Reshaping a minibinder against a Sulfurovum transposase

The binder covered two patches on a transposase from Sulfurovum. One was a short helix and neighboring strand, with exposed hydrophobic side chains bordered by lysines. The other was a long C-terminal helix, where leucine and isoleucine lay between charged residues. All structures and binding outcomes here were computed, and none were measured.

Target sequence, possibly a single domain: MEKMTLKAYAIKHKMSMFNVVKLVKSGKVKSETVEEEGKNVVYVFEEADLELPAENDEAVNGEEKPAGLLKRVAALENEVALLRKEIKDLKKLL

Starting minibinder, 73 residues: SNAYKRQMEDLIDILRDYPNDASDIMADLASEMHRKADPGDRVAQSLIRMLRRLAGLPVGIAIEILEEIANVL

The two are predicted to dock like this:
Amino acid sequence: MEKMTLKAYAIKHKMSMFNVVKLVKSGKVKSETVEEEGKNVVYVFEEADLELPAENDEAVNGEEKPAGLLKRVAALENEVALLRKEIKDLKKLL
Amino acid sequence: SNAYKRQMEDLIDILRDYPNDASDIMADLASEMHRKADPGDRVAQSLIRMLRRLAGLPVGIAIEILEEIANVL
């Protein structure tokens, strides 16, 4: 069995990670969670096969500076307000 | 709209179980929807935009907003 990350499996099989997790939750793909560097990493398994290199990129990480926490809270509240406005507009489409 | 509601509910359950992959899961789903959805499907386009924005937020906040989206759908 080959072990790879959720993202690598999704890239290899040309599917979204959303659909990969659905396969895992339905029992069609086996997974394990391993603690690495203080955080949980999910791996999935498939039968041994020749693999192509996986592409990786564009992890969207928030800023991690401790200064300016109040300003960061205000920015998050603004993002939530914008999302809630789009939800209101979505309701008009339905 | 039932399909989109179920999809968002499934996403919420997944993010609860896979919080460390939440940003990637939402971004990948948005990209999949972008490839598959009709450009004229305004509901899908709204969901795509929101998913991309949610991918940049802490997972707990993203889940809260997704619950609001699912309730509207």

Binder helices 1 and 2 faced the first patch, and helices 3 and 4 faced the second. Each step was compared with the working design, the best so far. Residues belong to the binder unless marked as the target's.

Step 1 combined R42M and E64Y. R42 had rested against target L93, and E64 had formed a salt bridge with target R84. The predicted effect was neutral, and neither was kept. M42 still touched target L93, while Y64 hydrogen-bonded to the arginine, perhaps standing in for the charge pair.

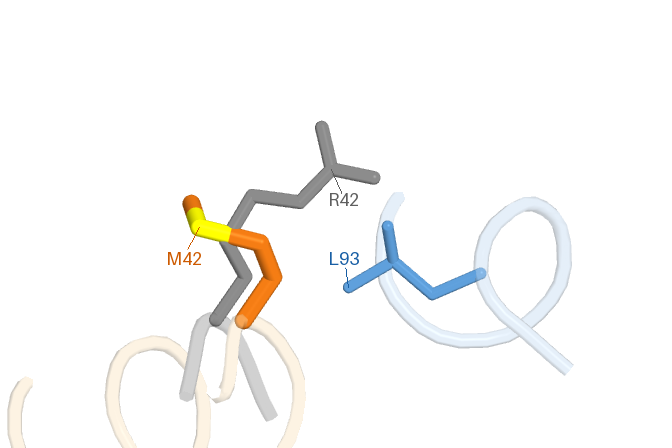
R42M beside target L93, with the old side chain gray, the new one orange and target residues blue. Here and below, any dashes link polar atoms that lie close in one sampled model; the text counts only contacts that most of the models share.

Step 2 made L11R, D28T and R42I. The original residues had touched target F18, S16 and M17, and L93, respectively. The calculation strongly disfavored the set, which was dropped. No reliable binding arrangement emerged. Placing a charge beside the target's phenylalanine may have been costly, but the mutations could not be separated.

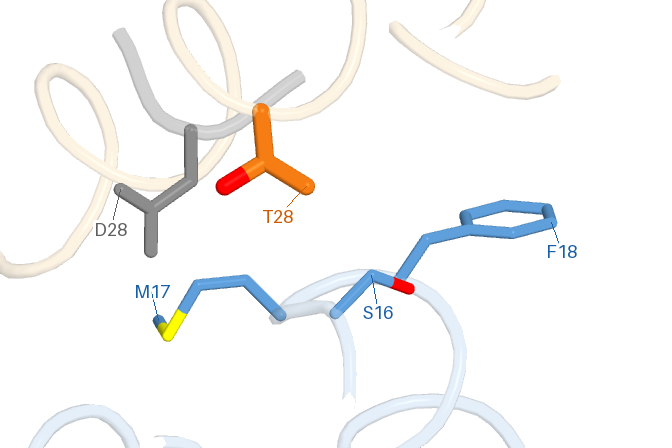
D28T with target S16, M17 and F18.

Step 3 introduced S23A, H34E and I61E. S23 and H34 had no consistent target contacts, and I61 only grazed target L76 and V80. The mutations were predicted to be harmless but were not adopted. Their replacements stayed equally peripheral, which probably explained the tolerance.

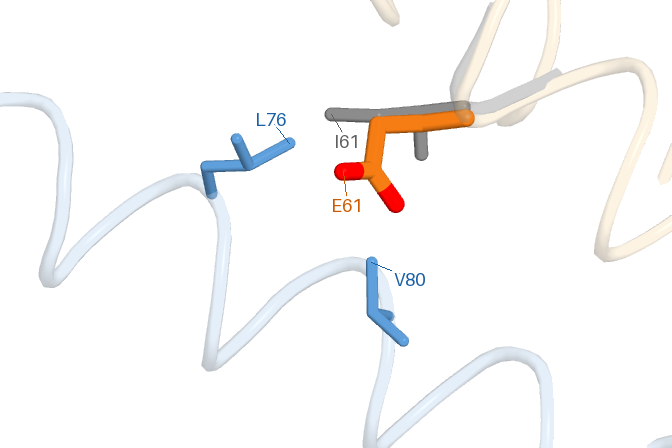
I61E with target L76 and V80.

Step 4 tried Q7M, N20D and D21Q. Q7 had brushed target F18, N20 had hydrogen-bonded to the backbone of target N40, and D21 had lain against target L6 and M17. Predicted affinity increased, and all three entered the working design. M7 packed against target F18, a suitable partner for its nonpolar chain. D20 kept its hydrogen bond and added contact with target K39, while Q21 also bonded to the target N40 backbone. Any of these might have contributed.

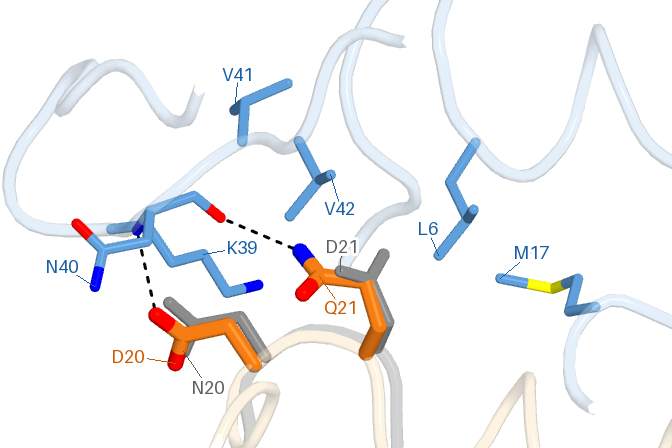
D21Q and N20D with target L6, M17 and K39 through V42.

In step 5 came L29F, R42W and E68A. L29 had touched target F18, R42 had touched target L93, and E68 had paired with target R84. The predicted effect was negative, so the set was discarded. Both aromatic replacements kept their partners, but A68 lost the salt bridge and I25 lost contact with target F18. Crowding and the missing charge were both plausible causes.

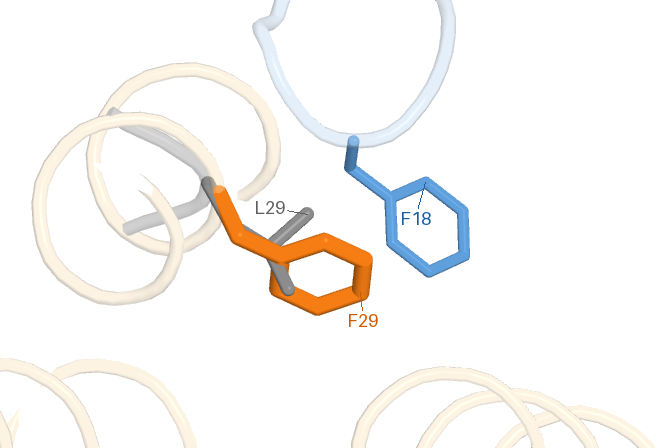
L29F with target F18.

Step 6 paired V43I with I65H. V43 had contacted target L90 and L93, and I65 had contacted target L83 and R84. The calculation favored the pair, and both were carried forward. The longer I43 reached target L94 while retaining L90. H65 lay against target L83 and I87 and hydrogen-bonded to R84, and M50 gained contact with target I87 and L90. Better coverage of this hydrophobic stripe may have helped.

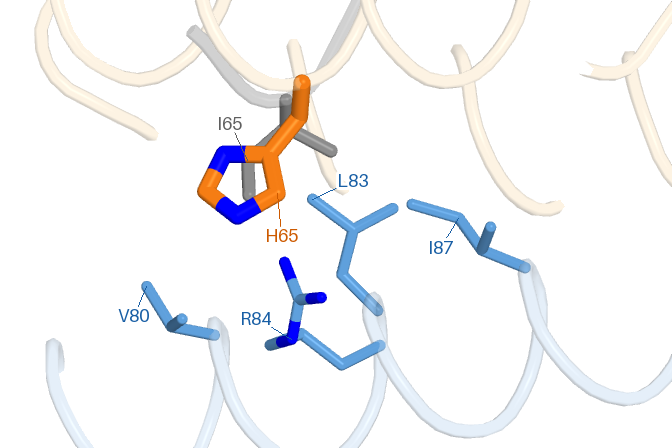
I65H with target V80, L83, R84 and I87.

Step 7 made L11I, Y18V and L47F. L11 had packed against target F18, Y18 had covered target V21 and V42, and L47 had skimmed target L90. Predicted affinity decreased sharply, and none was retained. I11 and F47 kept similar contacts, but V18 no longer reached target V21, and M7 lost target F18. Q21 moved its hydrogen bond to the target V42 backbone. Thinner hydrophobic packing was a possible cause.

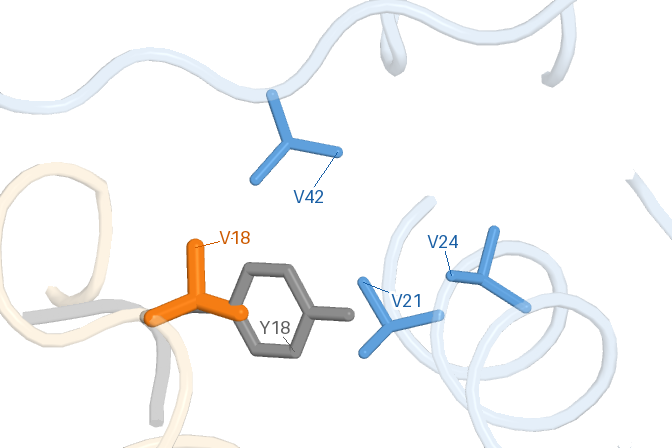
Y18V with target V21, V24 and V42.

Step 8 tested Y18I alone, again replacing the tyrosine over target V21 and V42. It was predicted to be helpful and joined the working design. I18 touched both valines. Q21 settled against target V41 and bonded to the backbone of V42 instead of N40, while E32 gained a bond to the target S16 backbone. Isoleucine may have been compact enough to let the loop settle, yet long enough to span the site.

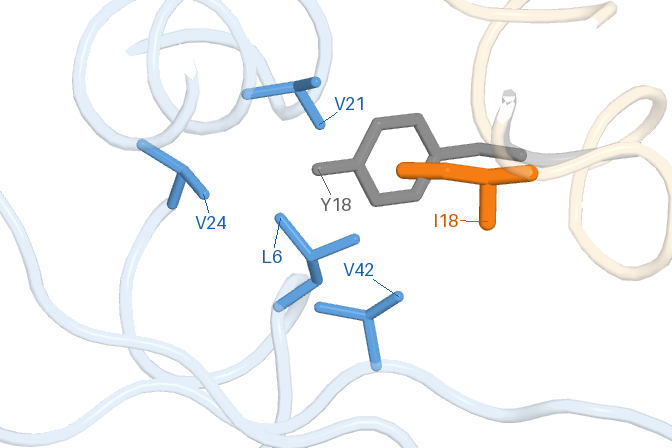
Y18I with target L6, V21, V24 and V42.

Step 9 made L57F, at a leucine that only brushed target L76, E79 and L83. Predicted affinity was essentially unchanged, so leucine stayed. The ring packed against all of these and target V80, suggesting that extra contact at this edge was worth little.

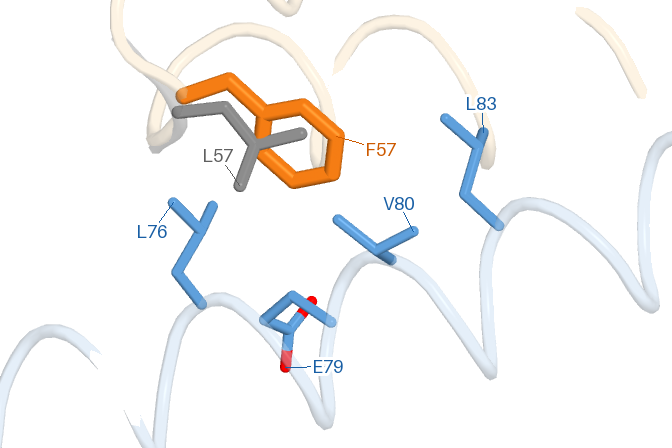
L57F with target L76, E79, V80 and L83.

Step 10 combined L57I, at the same lightly engaged position, with E67Q, where the glutamate had no stable target partner. The calculation was indifferent, and neither was kept. I57 touched target L76 and Q67 remained unengaged, consistent with both positions being permissive.

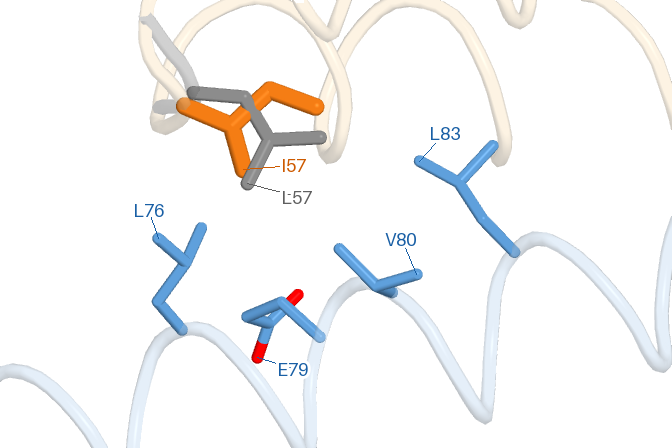
L57I with target L76, E79, V80 and L83.

Step 11 introduced I18M and I69V. I18 had spanned target V21 and V42, and I69 had met target I87. The predicted effect was strongly negative, and both were rejected. The new side chains kept those partners, but Q21 shifted from target V41 and V42 back to N40, and E32 lost its bond to the target S16 backbone. Flexible methionine may have positioned the loop less well, though the shorter V69 could also have mattered.

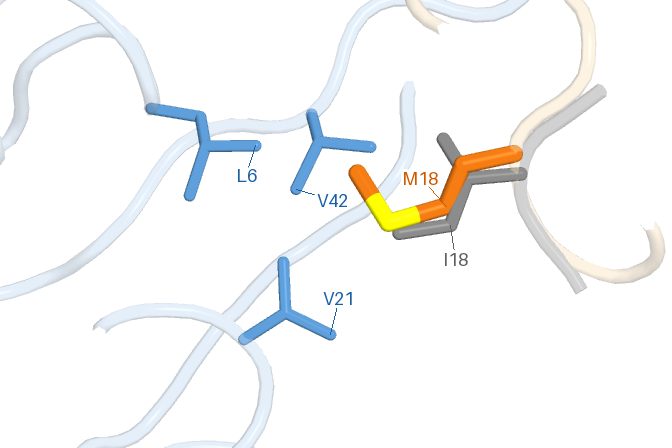
I18M with target L6, V21 and V42.

Step 12 tried L54M, L57I and I61V. L54 had packed against target L83, while L57 and I61 had only grazed the same helix. The set was predicted to be harmless, and the working design stood. M54 retained target L83, I57 met target L76, and V61 remained marginal. These conservative swaps apparently fitted, although E68 lost its salt bridge.

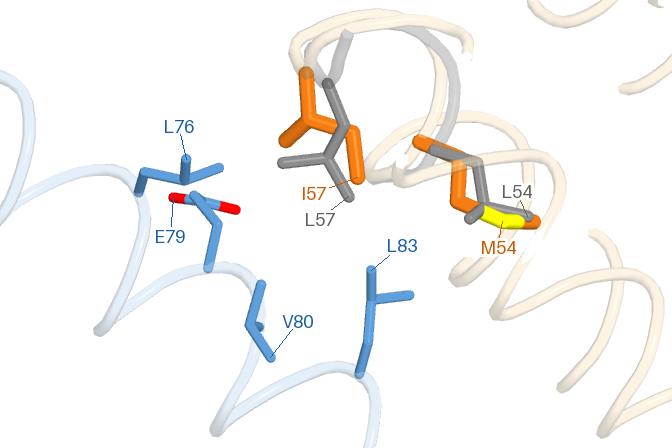
L57I and L54M with target L76, E79, V80 and L83.

Step 13 made L29Y, replacing a leucine that lay against target F18. It was strongly disfavored by the calculation and was discarded. Y29 still touched target F18, but M7 no longer did. The larger ring, with its polar hydroxyl, probably disturbed the cluster around that phenylalanine.

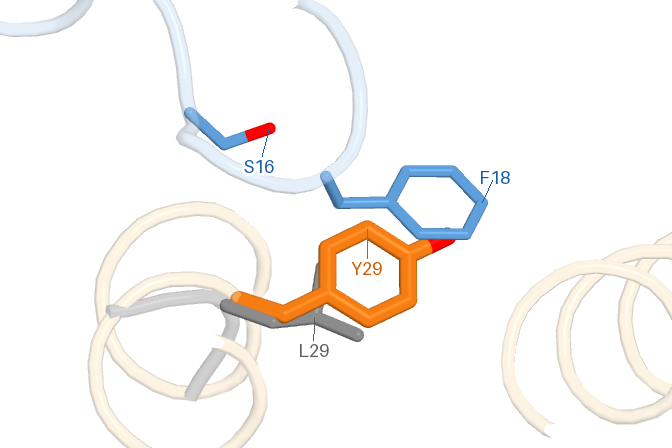
L29Y with target S16 and F18.

Step 14 tested D20N. The aspartate had touched target K39 and bonded to the target N40 backbone. Predicted affinity decreased steeply, so D20 remained. Asparagine preserved both interactions, but Q21 lost its hold on target V41 and V42. Since the two side chains are similar in shape, the negative charge near the lysine probably helped position the loop.

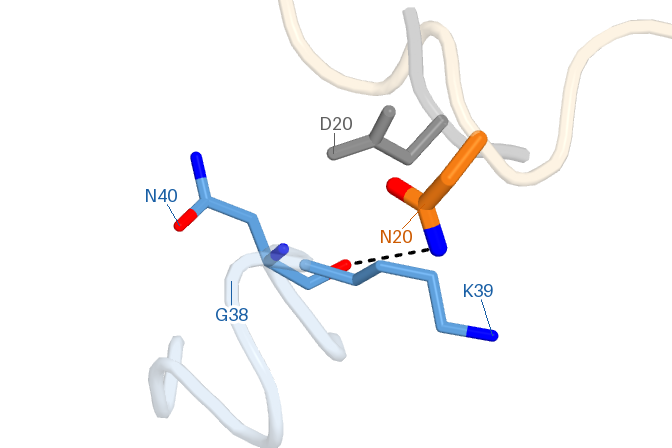
D20N with target G38, K39 and N40.

Step 15 combined L29I and E68Y. L29 had contacted target F18, while E68 had paired with target R84 and touched I87. The pair was predicted to be very harmful and was dropped. I29 kept its partner, but D28 and E32 each lost an interaction with target S16. Y68 formed no salt bridge and hardly reached target I87. Either patch could have accounted for the decline.

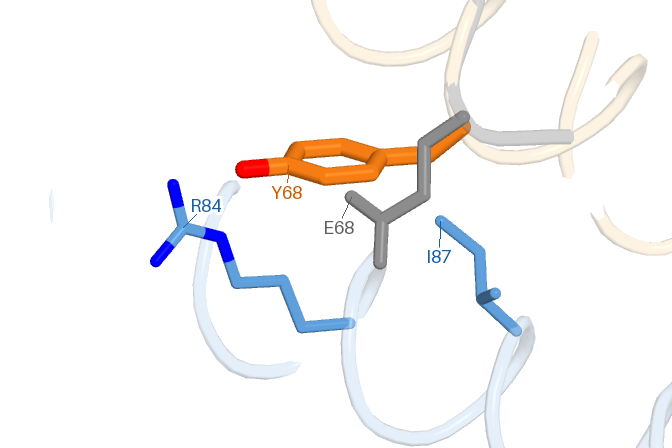
E68Y with target R84 and I87.

Step 16 made I14M, D17L and E68R. I14 had packed against target F18 and V21, and D17 and E68 had formed salt bridges with target K25 and R84. The calculation heavily disfavored the set, which was not kept. M14 extended its contacts to target K22, but both salt bridges vanished and R68 sat near target R84. Lost attraction and new repulsion were the likely costs.

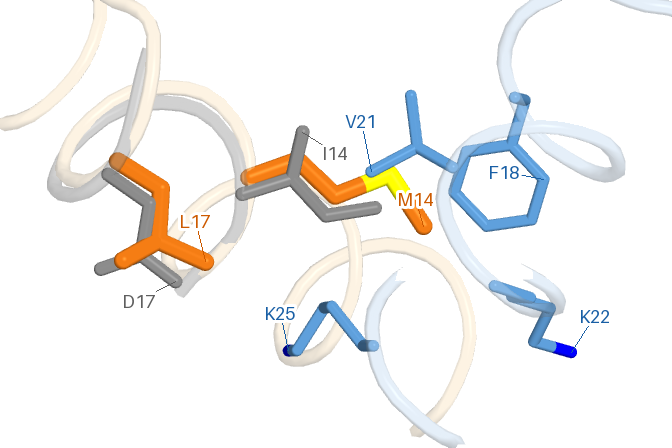
I14M and D17L with target F18, V21, K22 and K25.

Step 17 paired D20N with Q21D, the starting residues at these positions. D20 had engaged target K39 and N40, and Q21 had engaged target V41 and V42. The predicted effect was strongly negative, and the working design was retained. N20 kept its contacts, but D21 left the strand for target M17. Moving the charge one position along apparently could not compensate, even with a new salt bridge between D24 and target K7.

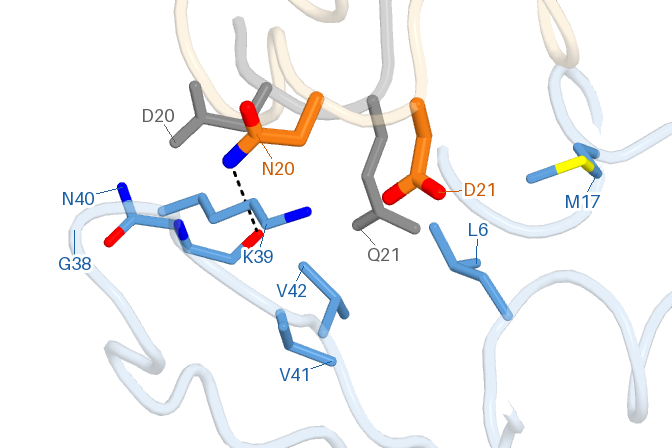
Q21D and D20N with target L6, M17 and G38 through V42.

The best design overall was the one from step 8, carrying Q7M, Y18I, N20D, D21Q, V43I and I65H. It had a confidently modelled interface and was predicted to bind far better than the start.

Final sequence: SNAYKRMMEDLIDILRDIPDQASDIMADLASEMHRKADPGDRIAQSLIRMLRRLAGLPVGIAIEHLEEIANVL

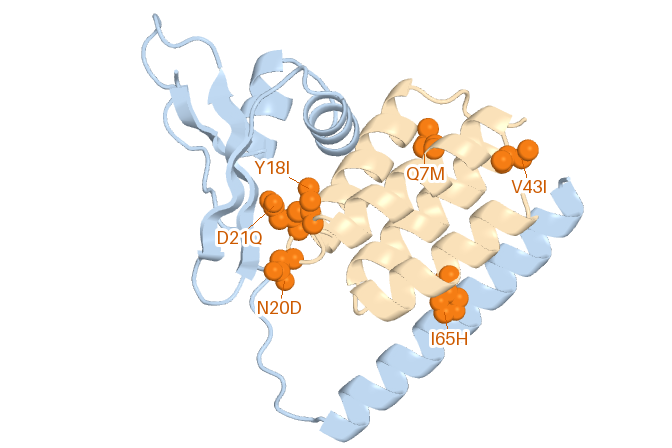
The final complex, with the target pale blue, the binder pale orange and side chains differing from the start as orange spheres.

For this target, the predictions favor aliphatic side chains around target F18, supplied by M7, L11, I14, I25 and L29, with D28 and E32 hydrogen-bonding nearby. The clearest preferences, from single mutations, are leucine over tyrosine at 29, isoleucine over tyrosine at 18, and aspartate over asparagine at 20. The best design also uses Q21 to bond to the target strand's backbone.

Along the long helix, the predictions favor hydrophobic cover of target L83, I87 and L90 from I43, M50, L54, I69 and V72, with H65 beside target R84. Acids at 10, 17 and 68 complement target K22, K25 and R84, though their individual value was not isolated. Positions 57 and 61 tolerate variety with little predicted gain. The changes to avoid are aromatic bulk at 29, loss of the charge at 20 and, less certainly, positive charge facing target F18 or R84.